# Substitutions in an antibody Fv against a RidA family protein

The target was a RidA family protein.

Target sequence: MSTRYRDGRGWEQQAGYSRAARRGHRIAVSGTTASGPDGRALHPGDVYGQARVALERSLEALNALGGAPEDVLRTRLYLAPGADWEAASRAHADMLGEVAPANTTLHVAGLIGEGYLVEVELEAELSPD

Starting Fv, numbered sequentially along each chain: VH: QVQLVQSGAEVKKPGASVKVSCKASGYDFDYFFIHWVRQAPGQGLEWMGYINIQFNHGSYHQNFKDRVTMTRDTSISTAYMELSRLRSDDTAVYYCARKLEEGSYNRAFGIWGQGTTVTVSS VL: DIVMSQSPSSLSASVGDRVTITCKSSQSLFAGLVNKDDLAWYQQKPGKSPKLLIYWGSTRASGVPDRFSGSGSGTDFTLTISSLQPEDFATYYCQQTYNGRTFGQGTKLEIK

Structure prediction before any mutation:
Amino acid sequence: MSTRYRDGRGWEQQAGYSRAARRGHRIAVSGTTASGPDGRALHPGDVYGQARVALERSLEALNALGGAPEDVLRTRLYLAPGADWEAASRAHADMLGEVAPANTTLHVAGLIGEGYLVEVELEAELSPD
Amino acid sequence: QVQLVQSGAEVKKPGASVKVSCKASGYDFDYFFIHWVRQAPGQGLEWMGYINIQFNHGSYHQNFKDRVTMTRDTSISTAYMELSRLRSDDTAVYYCARKLEEGSYNRAFGIWGQGTTVTVSS
Amino acid sequence: DIVMSQSPSSLSASVGDRVTITCKSSQSLFAGLVNKDDLAWYQQKPGKSPKLLIYWGSTRASGVPDRFSGSGSGTDFTLTISSLQPEDFATYYCQQTYNGRTFGQGTKLEIK
Repeated sequence: MSTRYRDGRGWEQQAGYSRAARRGHRIAVSGTTASGPDGRALHPGDVYGQARVALERSLEALNALGGAPEDVLRTRLYLAPGADWEAASRAHADMLGEVAPANTTLHVAGLIGEGYLVEVELEAELSPD
Repeated sequence: QVQLVQSGAEVKKPGASVKVSCKASGYDFDYFFIHWVRQAPGQGLEWMGYINIQFNHGSYHQNFKDRVTMTRDTSISTAYMELSRLRSDDTAVYYCARKLEEGSYNRAFGIWGQGTTVTVSS
Repeated sequence: DIVMSQSPSSLSASVGDRVTITCKSSQSLFAGLVNKDDLAWYQQKPGKSPKLLIYWGSTRASGVPDRFSGSGSGTDFTLTISSLQPEDFATYYCQQTYNGRTFGQGTKLEIK
């Protein structure tokens, strides 16, 4: 199984990073947004929709390296200034509320790119065996 | 008109397996987990676990962990619960259920299948 | 597992009566993010699926008559039916939705 996963989104090749990386039983997923094919955000103005896409993509990357949603240990939600944090939290609850990972949610000074309201990163640890 | 429609009654012998289906309609199947709950005759409700539909990953209560498998087929919007090495005390009505609303912290089960009676007898 | 204890196990009452059913959890169900308790109540009639009555301790689900109300907080919760109707004779379950899912044992409400 590969220890690096790229999905072709963002600046992976140019900036020298992967969507997700694995060492042993630990998997880390890069900051992920609801990026569209033109570099603009999907679901413009829709914090819930963007959070859901970002979480879906993060979990897809985790799955590509052998992880499952139940392995998620920590999530971080980075919000554009003034973005509706309750909407982002509801998306997180829908997708990971049963897992209940450690979470940090906060507003940042800005997200890189046009129209992005939420960026997600996550970390997971696989069970031995 | 959100609906969960389950497969029909089953009669099984001890040691066999049973696979119950739950067909969803009226909503985006990937957007909700499907939970499974059973009820033995004259008894209360017992939560068994859930299937994360989008990622095809089951999470099971410890009482069932070594005998239950939860799966789905997104092409026909159907979730499955399979219980193996059946015993007479597995005789119960088995329900699938879904939380009430997308995008809500409310995790209570607002949508239920009609139930599938499984009878395990020698 | 969070243990849910209901009382009474059964109850006989007449149409028009006010009835109360209690539910206790082994730990607090208060969810500070939503400022609500992760506690639900269900009604189940013989041969039928459970029906959600109350969630977040006191919020009535859509279509549930006003005579049903939930109260309490933390570890102690009560379902009240203010004026019992013929269609209310059923079994009632509380459920915690805080961590996993656990149902109370049920309270069977019978006609006197």

Every structure and binding outcome here came from computation, and none from measurement.

## 1. Heavy serine 104 to threonine

With the starting Fv as our template, changing heavy serine 104 to threonine was predicted to diminish binding. This CDR-H3 serine had only grazed target Arg90 and Asp94, yet one added methyl group left the complex without a reliable model. Such faint contacts did not explain the loss.

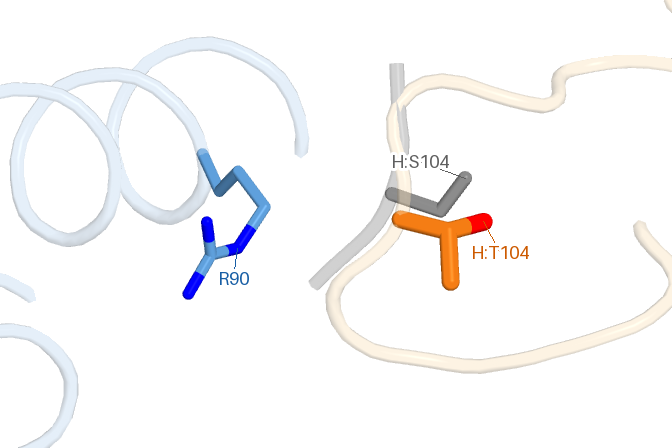
Heavy serine 104 (gray) to threonine (orange), beside target Arg90 (blue). Throughout, dashed lines are the polar contacts of just the one model drawn; the text follows the consensus of the predictions, so the two can differ.

## 2. Heavy histidine 57 to tyrosine

In CDR-H2, heavy histidine 57 to tyrosine also diminished predicted binding. His57 had rested against target Ala68, Pro69 and Glu70, hydrogen bonding to the glutamate. The variant could not be placed with confidence, perhaps because the longer tyrosine held its polar group in a different spot.

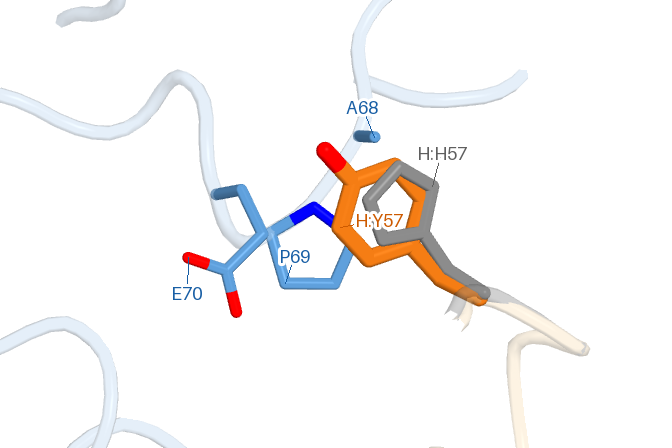
Heavy histidine 57 to tyrosine, with target Ala68, Pro69 and Glu70.

## 3. Light leucine 33 to isoleucine

Light leucine 33 to isoleucine, in CDR-L1, was predicted to diminish binding. The leucine had leaned on target Trp85, whereas its isomer gave no dependable complex. Since both are hydrophobic and equal in size, the position of the branch probably mattered.

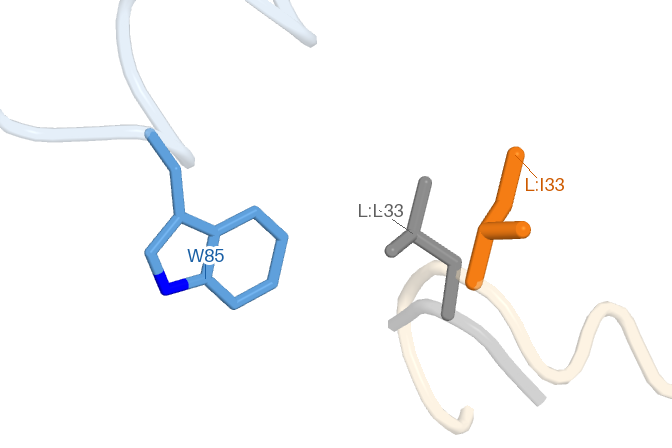
Light leucine 33 to isoleucine, laid onto the template's pose beside target Trp85.

## 4. Heavy histidine 57 to valine

Back in CDR-H2, heavy histidine 57 to valine diminished computed binding. The histidine's contacts with target Ala68, Pro69 and Glu70 gave way to an uncertain arrangement. Valine's side chain cannot hydrogen bond, and together with the tyrosine result, this suggested that the site suited a compact, polar ring.

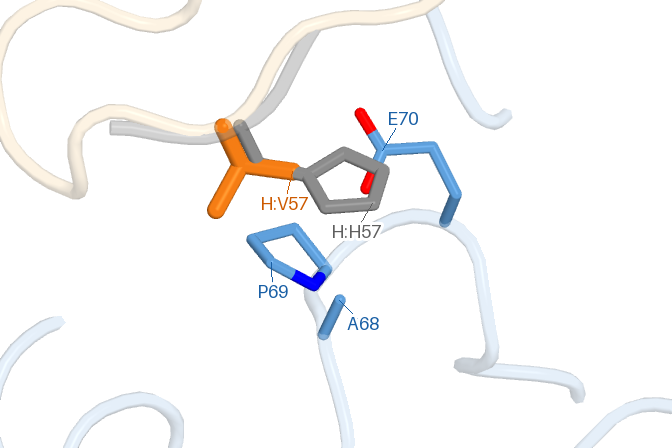
Heavy histidine 57 to valine, with target Ala68, Pro69 and Glu70.

## 5. Heavy glutamine 54 to valine

Binding was predicted to diminish with heavy glutamine 54 to valine. This CDR-H2 glutamine had touched target Glu56 and hydrogen bonded to it, but the variant found no convincing placement. A short, nonpolar side chain presumably had little to offer an acidic neighbor.

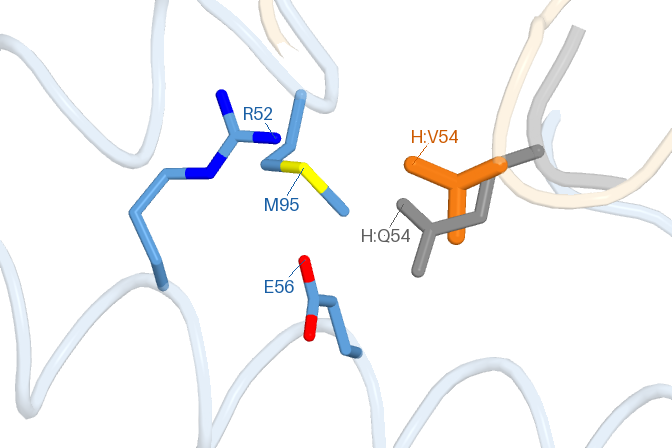
Heavy glutamine 54 to valine, near target Arg52, Glu56 and Met95.

## 6. Heavy glutamate 102 to proline

Heavy glutamate 102 to proline, in CDR-H3, diminished modelled binding. The glutamate had been a mixed blessing, contacting and hydrogen bonding to target Tyr48 while sitting near the like charge of target Asp94. Proline removed that charge but yielded no trustworthy complex. Its rigid ring and missing backbone NH may have disturbed the loop.

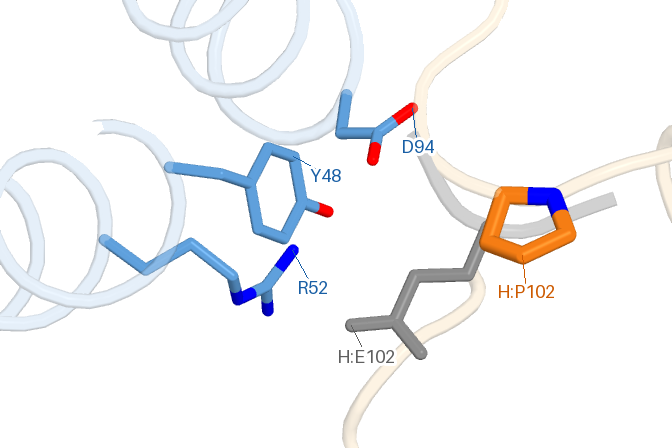
Heavy glutamate 102 to proline, near target Tyr48, Arg52 and Asp94.

## 7. Heavy phenylalanine 55 to methionine

Changing heavy phenylalanine 55 to methionine was expected to diminish binding. The CDR-H2 ring had lain against target Leu59, Glu60 and Pro69, and without it the docking became uncertain. A flexible chain, though still hydrophobic, apparently could not replace that flat surface.

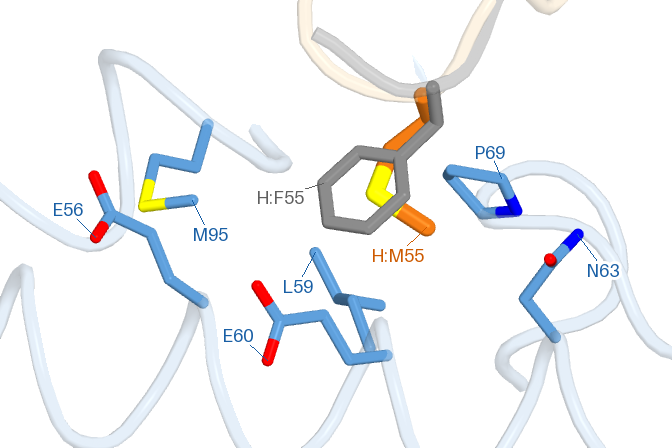
Heavy phenylalanine 55 to methionine, laid onto the template's pose near target Leu59, Glu60 and Pro69.

## 8. Heavy lysine 99 to phenylalanine

The prediction for heavy lysine 99 to phenylalanine was diminished binding. From CDR-H3, the lysine had formed a salt bridge with target Asp94. An uncharged ring cannot make that pairing, which may be why no clear binding mode emerged.

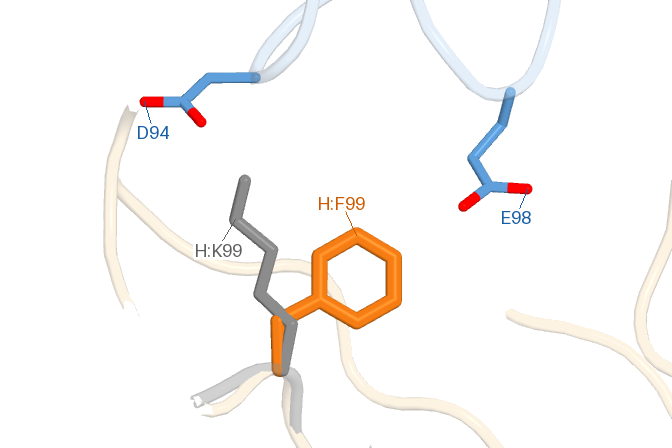
Heavy lysine 99 to phenylalanine, laid onto the template's pose near target Asp94 and Glu98.

## 9. Heavy tyrosine 31 to isoleucine

Over in CDR-H1, heavy tyrosine 31 to isoleucine diminished predicted binding. The tyrosine had sat against target Arg52, while the variant's position remained unresolved. Aromatic rings pair well with arginine's flat, charged end, and isoleucine was probably a poor stand-in.

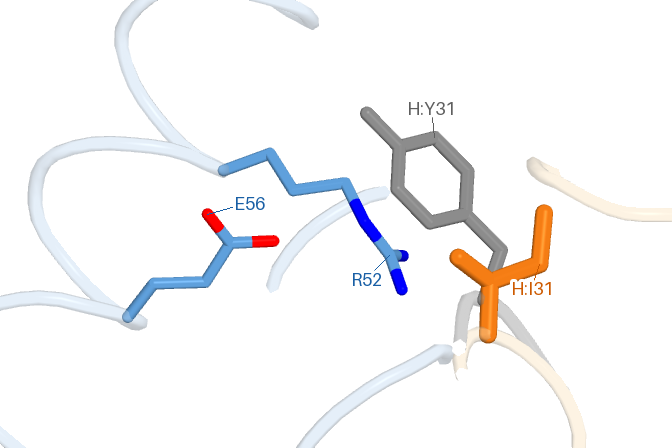
Heavy tyrosine 31 to isoleucine, with target Arg52 and Glu56.

## 10. Heavy glutamine 54 to lysine

Heavy glutamine 54 to lysine was predicted to boost binding. Lysine gave up the hydrogen bond to target Glu56 but stayed in contact with it, and formed a salt bridge with target Glu60. Elsewhere, heavy Glu102 lost its hydrogen bond to target Tyr48.

Recall the valine at this position: taken together, the variants suggested that this acidic stretch of helix rewarded reach and positive charge. The Lys54 variant became the template.

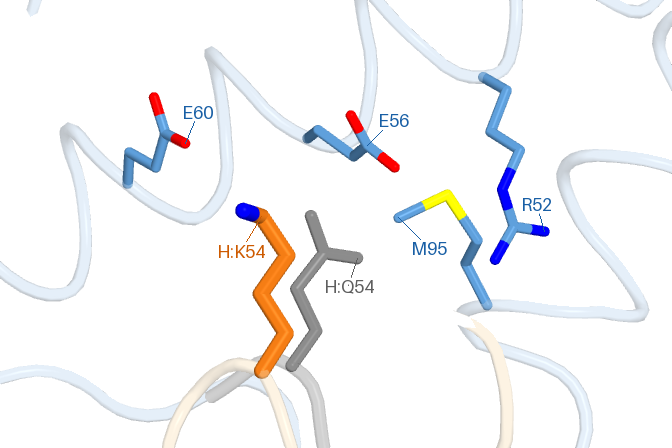
Heavy glutamine 54 to lysine, with target Arg52, Glu56, Glu60 and Met95.

## 11. Heavy phenylalanine 55 to tyrosine

On that template, heavy phenylalanine 55 to tyrosine was predicted to diminish binding sharply. Phenylalanine had nestled among target Leu59, Glu60, Asn63 and Pro69, and with an added hydroxyl the complex could no longer be modelled reliably. The site may have lacked room or a partner for that group. Like methionine, tyrosine pointed to a preference for a plain aromatic ring.

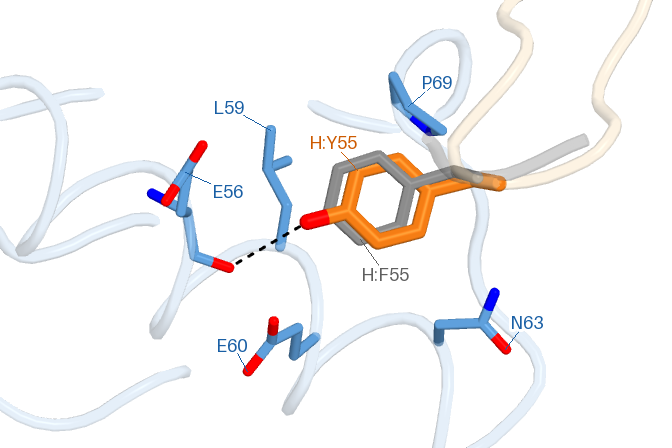
Heavy phenylalanine 55 to tyrosine, among target Leu59, Glu60, Asn63 and Pro69.

## 12. Heavy tyrosine 50 to arginine

Heavy tyrosine 50 to arginine greatly diminished computed binding. This CDR-H2 tyrosine had hydrogen bonded to target Glu70 and pressed against target Glu98. You might expect arginine to suit those acids, but the variant had no well-defined placement. Charge alone seemingly could not make up for the ring's shape.

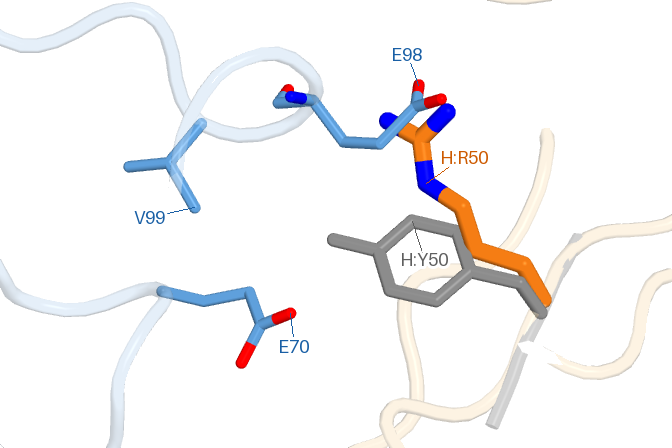
Heavy tyrosine 50 to arginine, laid onto the template's pose near target Glu70, Glu98 and Val99.

## 13. Heavy tyrosine 50 to phenylalanine

Changing heavy tyrosine 50 to phenylalanine was predicted to diminish binding. The ring still met target Glu98, but the hydrogen bond to target Glu70 disappeared. Meanwhile, heavy Glu102 regained its contact and hydrogen bond with target Tyr48, and heavy Lys54 lost touch with target Glu56. Although those shifts complicated the picture, the likeliest reading was that position 50 used both ring and hydroxyl.

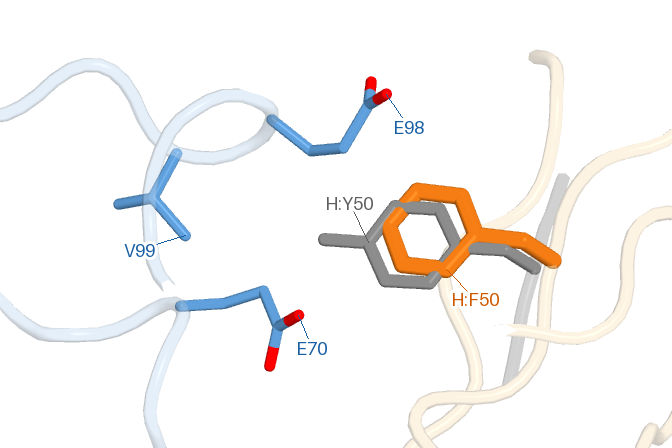
Heavy tyrosine 50 to phenylalanine, with target Glu70, Glu98 and Val99.

## 14. Heavy tyrosine 105 to phenylalanine

In CDR-H3, heavy tyrosine 105 to phenylalanine boosted predicted binding. The ring stayed against target Ser89, Arg90 and Ala93, while hydrogen bonds to the backbone of target Glu86 and Arg90 were lost. Heavy Phe33 gained contact with target Met95, and heavy Glu102 recovered its contact and hydrogen bond with target Tyr48.

Shedding the hydroxyl may have let the wider interface settle more comfortably. Phe105 joined Lys54 in the template.

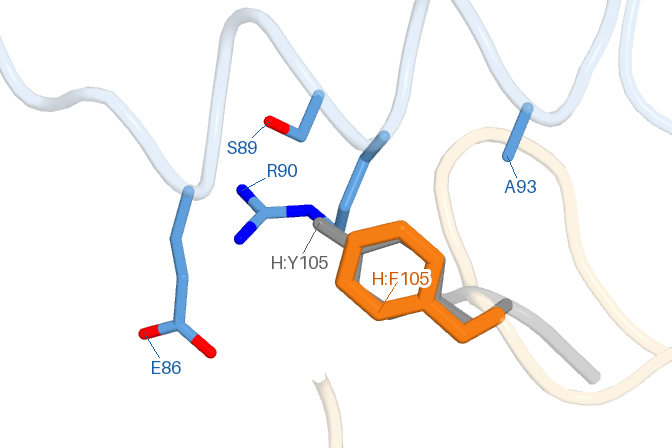
Heavy tyrosine 105 to phenylalanine, with target Glu86, Ser89, Arg90 and Ala93.

## 15. Heavy glutamate 102 to asparagine

Heavy glutamate 102 to asparagine was predicted to boost binding. The shorter, neutral side chain let go of target Tyr48 and rested against target Asp94, probably relieving the repulsion between the acids without proline's backbone constraint. Heavy Tyr31 took over hydrogen bonding to target Tyr48. Asn102 was carried forward in the template.

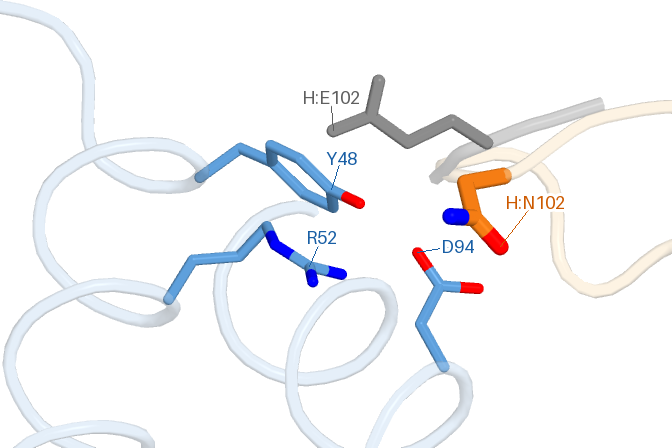
Heavy glutamate 102 to asparagine, near target Tyr48, Arg52 and Asp94.

## 16. Heavy asparagine 102 to threonine

Modelled binding diminished with heavy asparagine 102 to threonine. Threonine still touched target Asp94, but heavy Tyr31 lost its hydrogen bond to target Tyr48, and heavy Phe33 parted from target Met95. Branching close to the backbone may have shifted the surrounding loops.

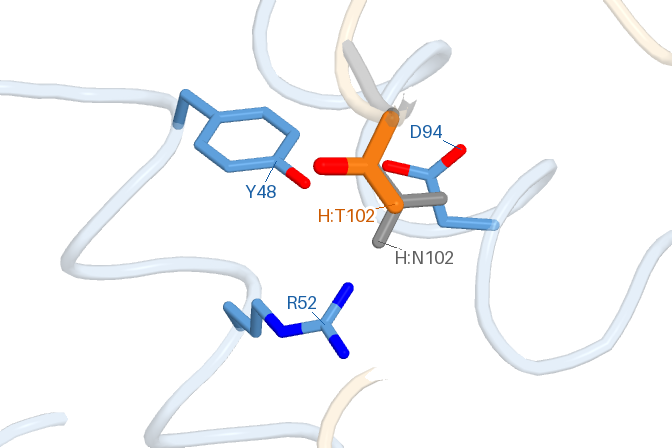
Heavy asparagine 102 to threonine, near target Tyr48, Arg52 and Asp94.

## 17. Heavy asparagine 102 to histidine

Heavy asparagine 102 to histidine was expected to diminish binding. Histidine traded the contact with target Asp94 for a hydrogen bond to target Tyr48, and heavy Tyr31 lost its own bond to that residue. Threonine had cost the same bond, suggesting that asparagine's advantage lay partly in allowing it.

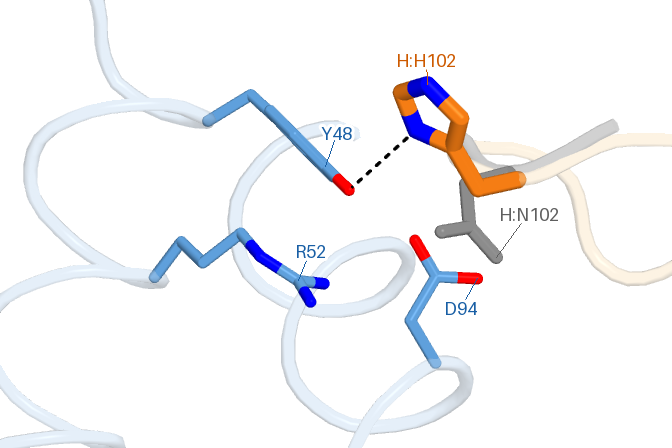
Heavy asparagine 102 to histidine, near target Tyr48, Arg52 and Asp94.

## What the predictions favored

The best design was variant 15, carrying heavy Lys54, Asn102 and Phe105. It had a confidently modelled interface and was predicted to bind far better than the starting Fv.

Final sequence: VH: QVQLVQSGAEVKKPGASVKVSCKASGYDFDYFFIHWVRQAPGQGLEWMGYINIKFNHGSYHQNFKDRVTMTRDTSISTAYMELSRLRSDDTAVYYCARKLENGSFNRAFGIWGQGTTVTVSS VL: DIVMSQSPSSLSASVGDRVTITCKSSQSLFAGLVNKDDLAWYQQKPGKSPKLLIYWGSTRASGVPDRFSGSGSGTDFTLTISSLQPEDFATYYCQQTYNGRTFGQGTKLEIK

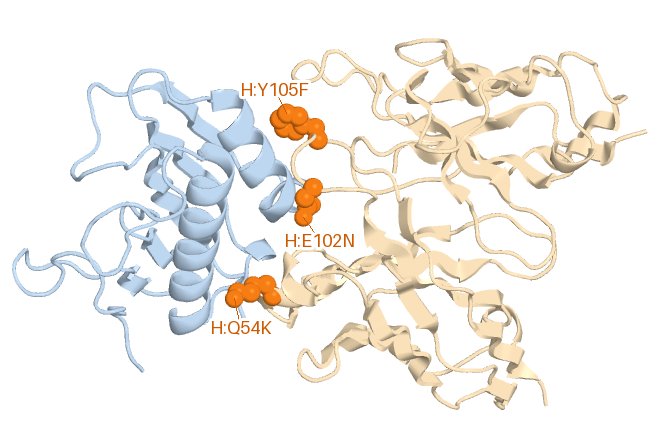
The final complex, with the target pale blue, the Fv pale orange and the side chains that differ from the start as orange spheres.

So what did this target want? Its largely helical site was rich in acids, and the predictions favored meeting them with well-placed positive charges. Heavy Lys54 paired with target Glu60, heavy Lys99 with target Asp94, and both heavy Arg107 and light Arg101 with target Glu98. At heavy 102, a small neutral amide fared best, next to heavy Gly103, whose backbone hydrogen bonded to target Arg90 and Asp94.

Rings carried much of the rest. Tyrosine was favored at heavy 31 and 50, hydrogen bonding to target Tyr48 and Glu70 respectively. Phenylalanine was favored at heavy 55, against target Leu59 and Pro69, and at heavy 105, along the helix bearing target Ala93. Histidine suited heavy 57, beside target Glu70, and leucine suited light 33, against target Trp85.

The predictions argued against an acid or proline at heavy 102, arginine at heavy 50, and a ring hydroxyl at heavy 105 or especially heavy 55. They also disfavored valine, isoleucine and threonine, all branched next to the backbone, wherever these were tried.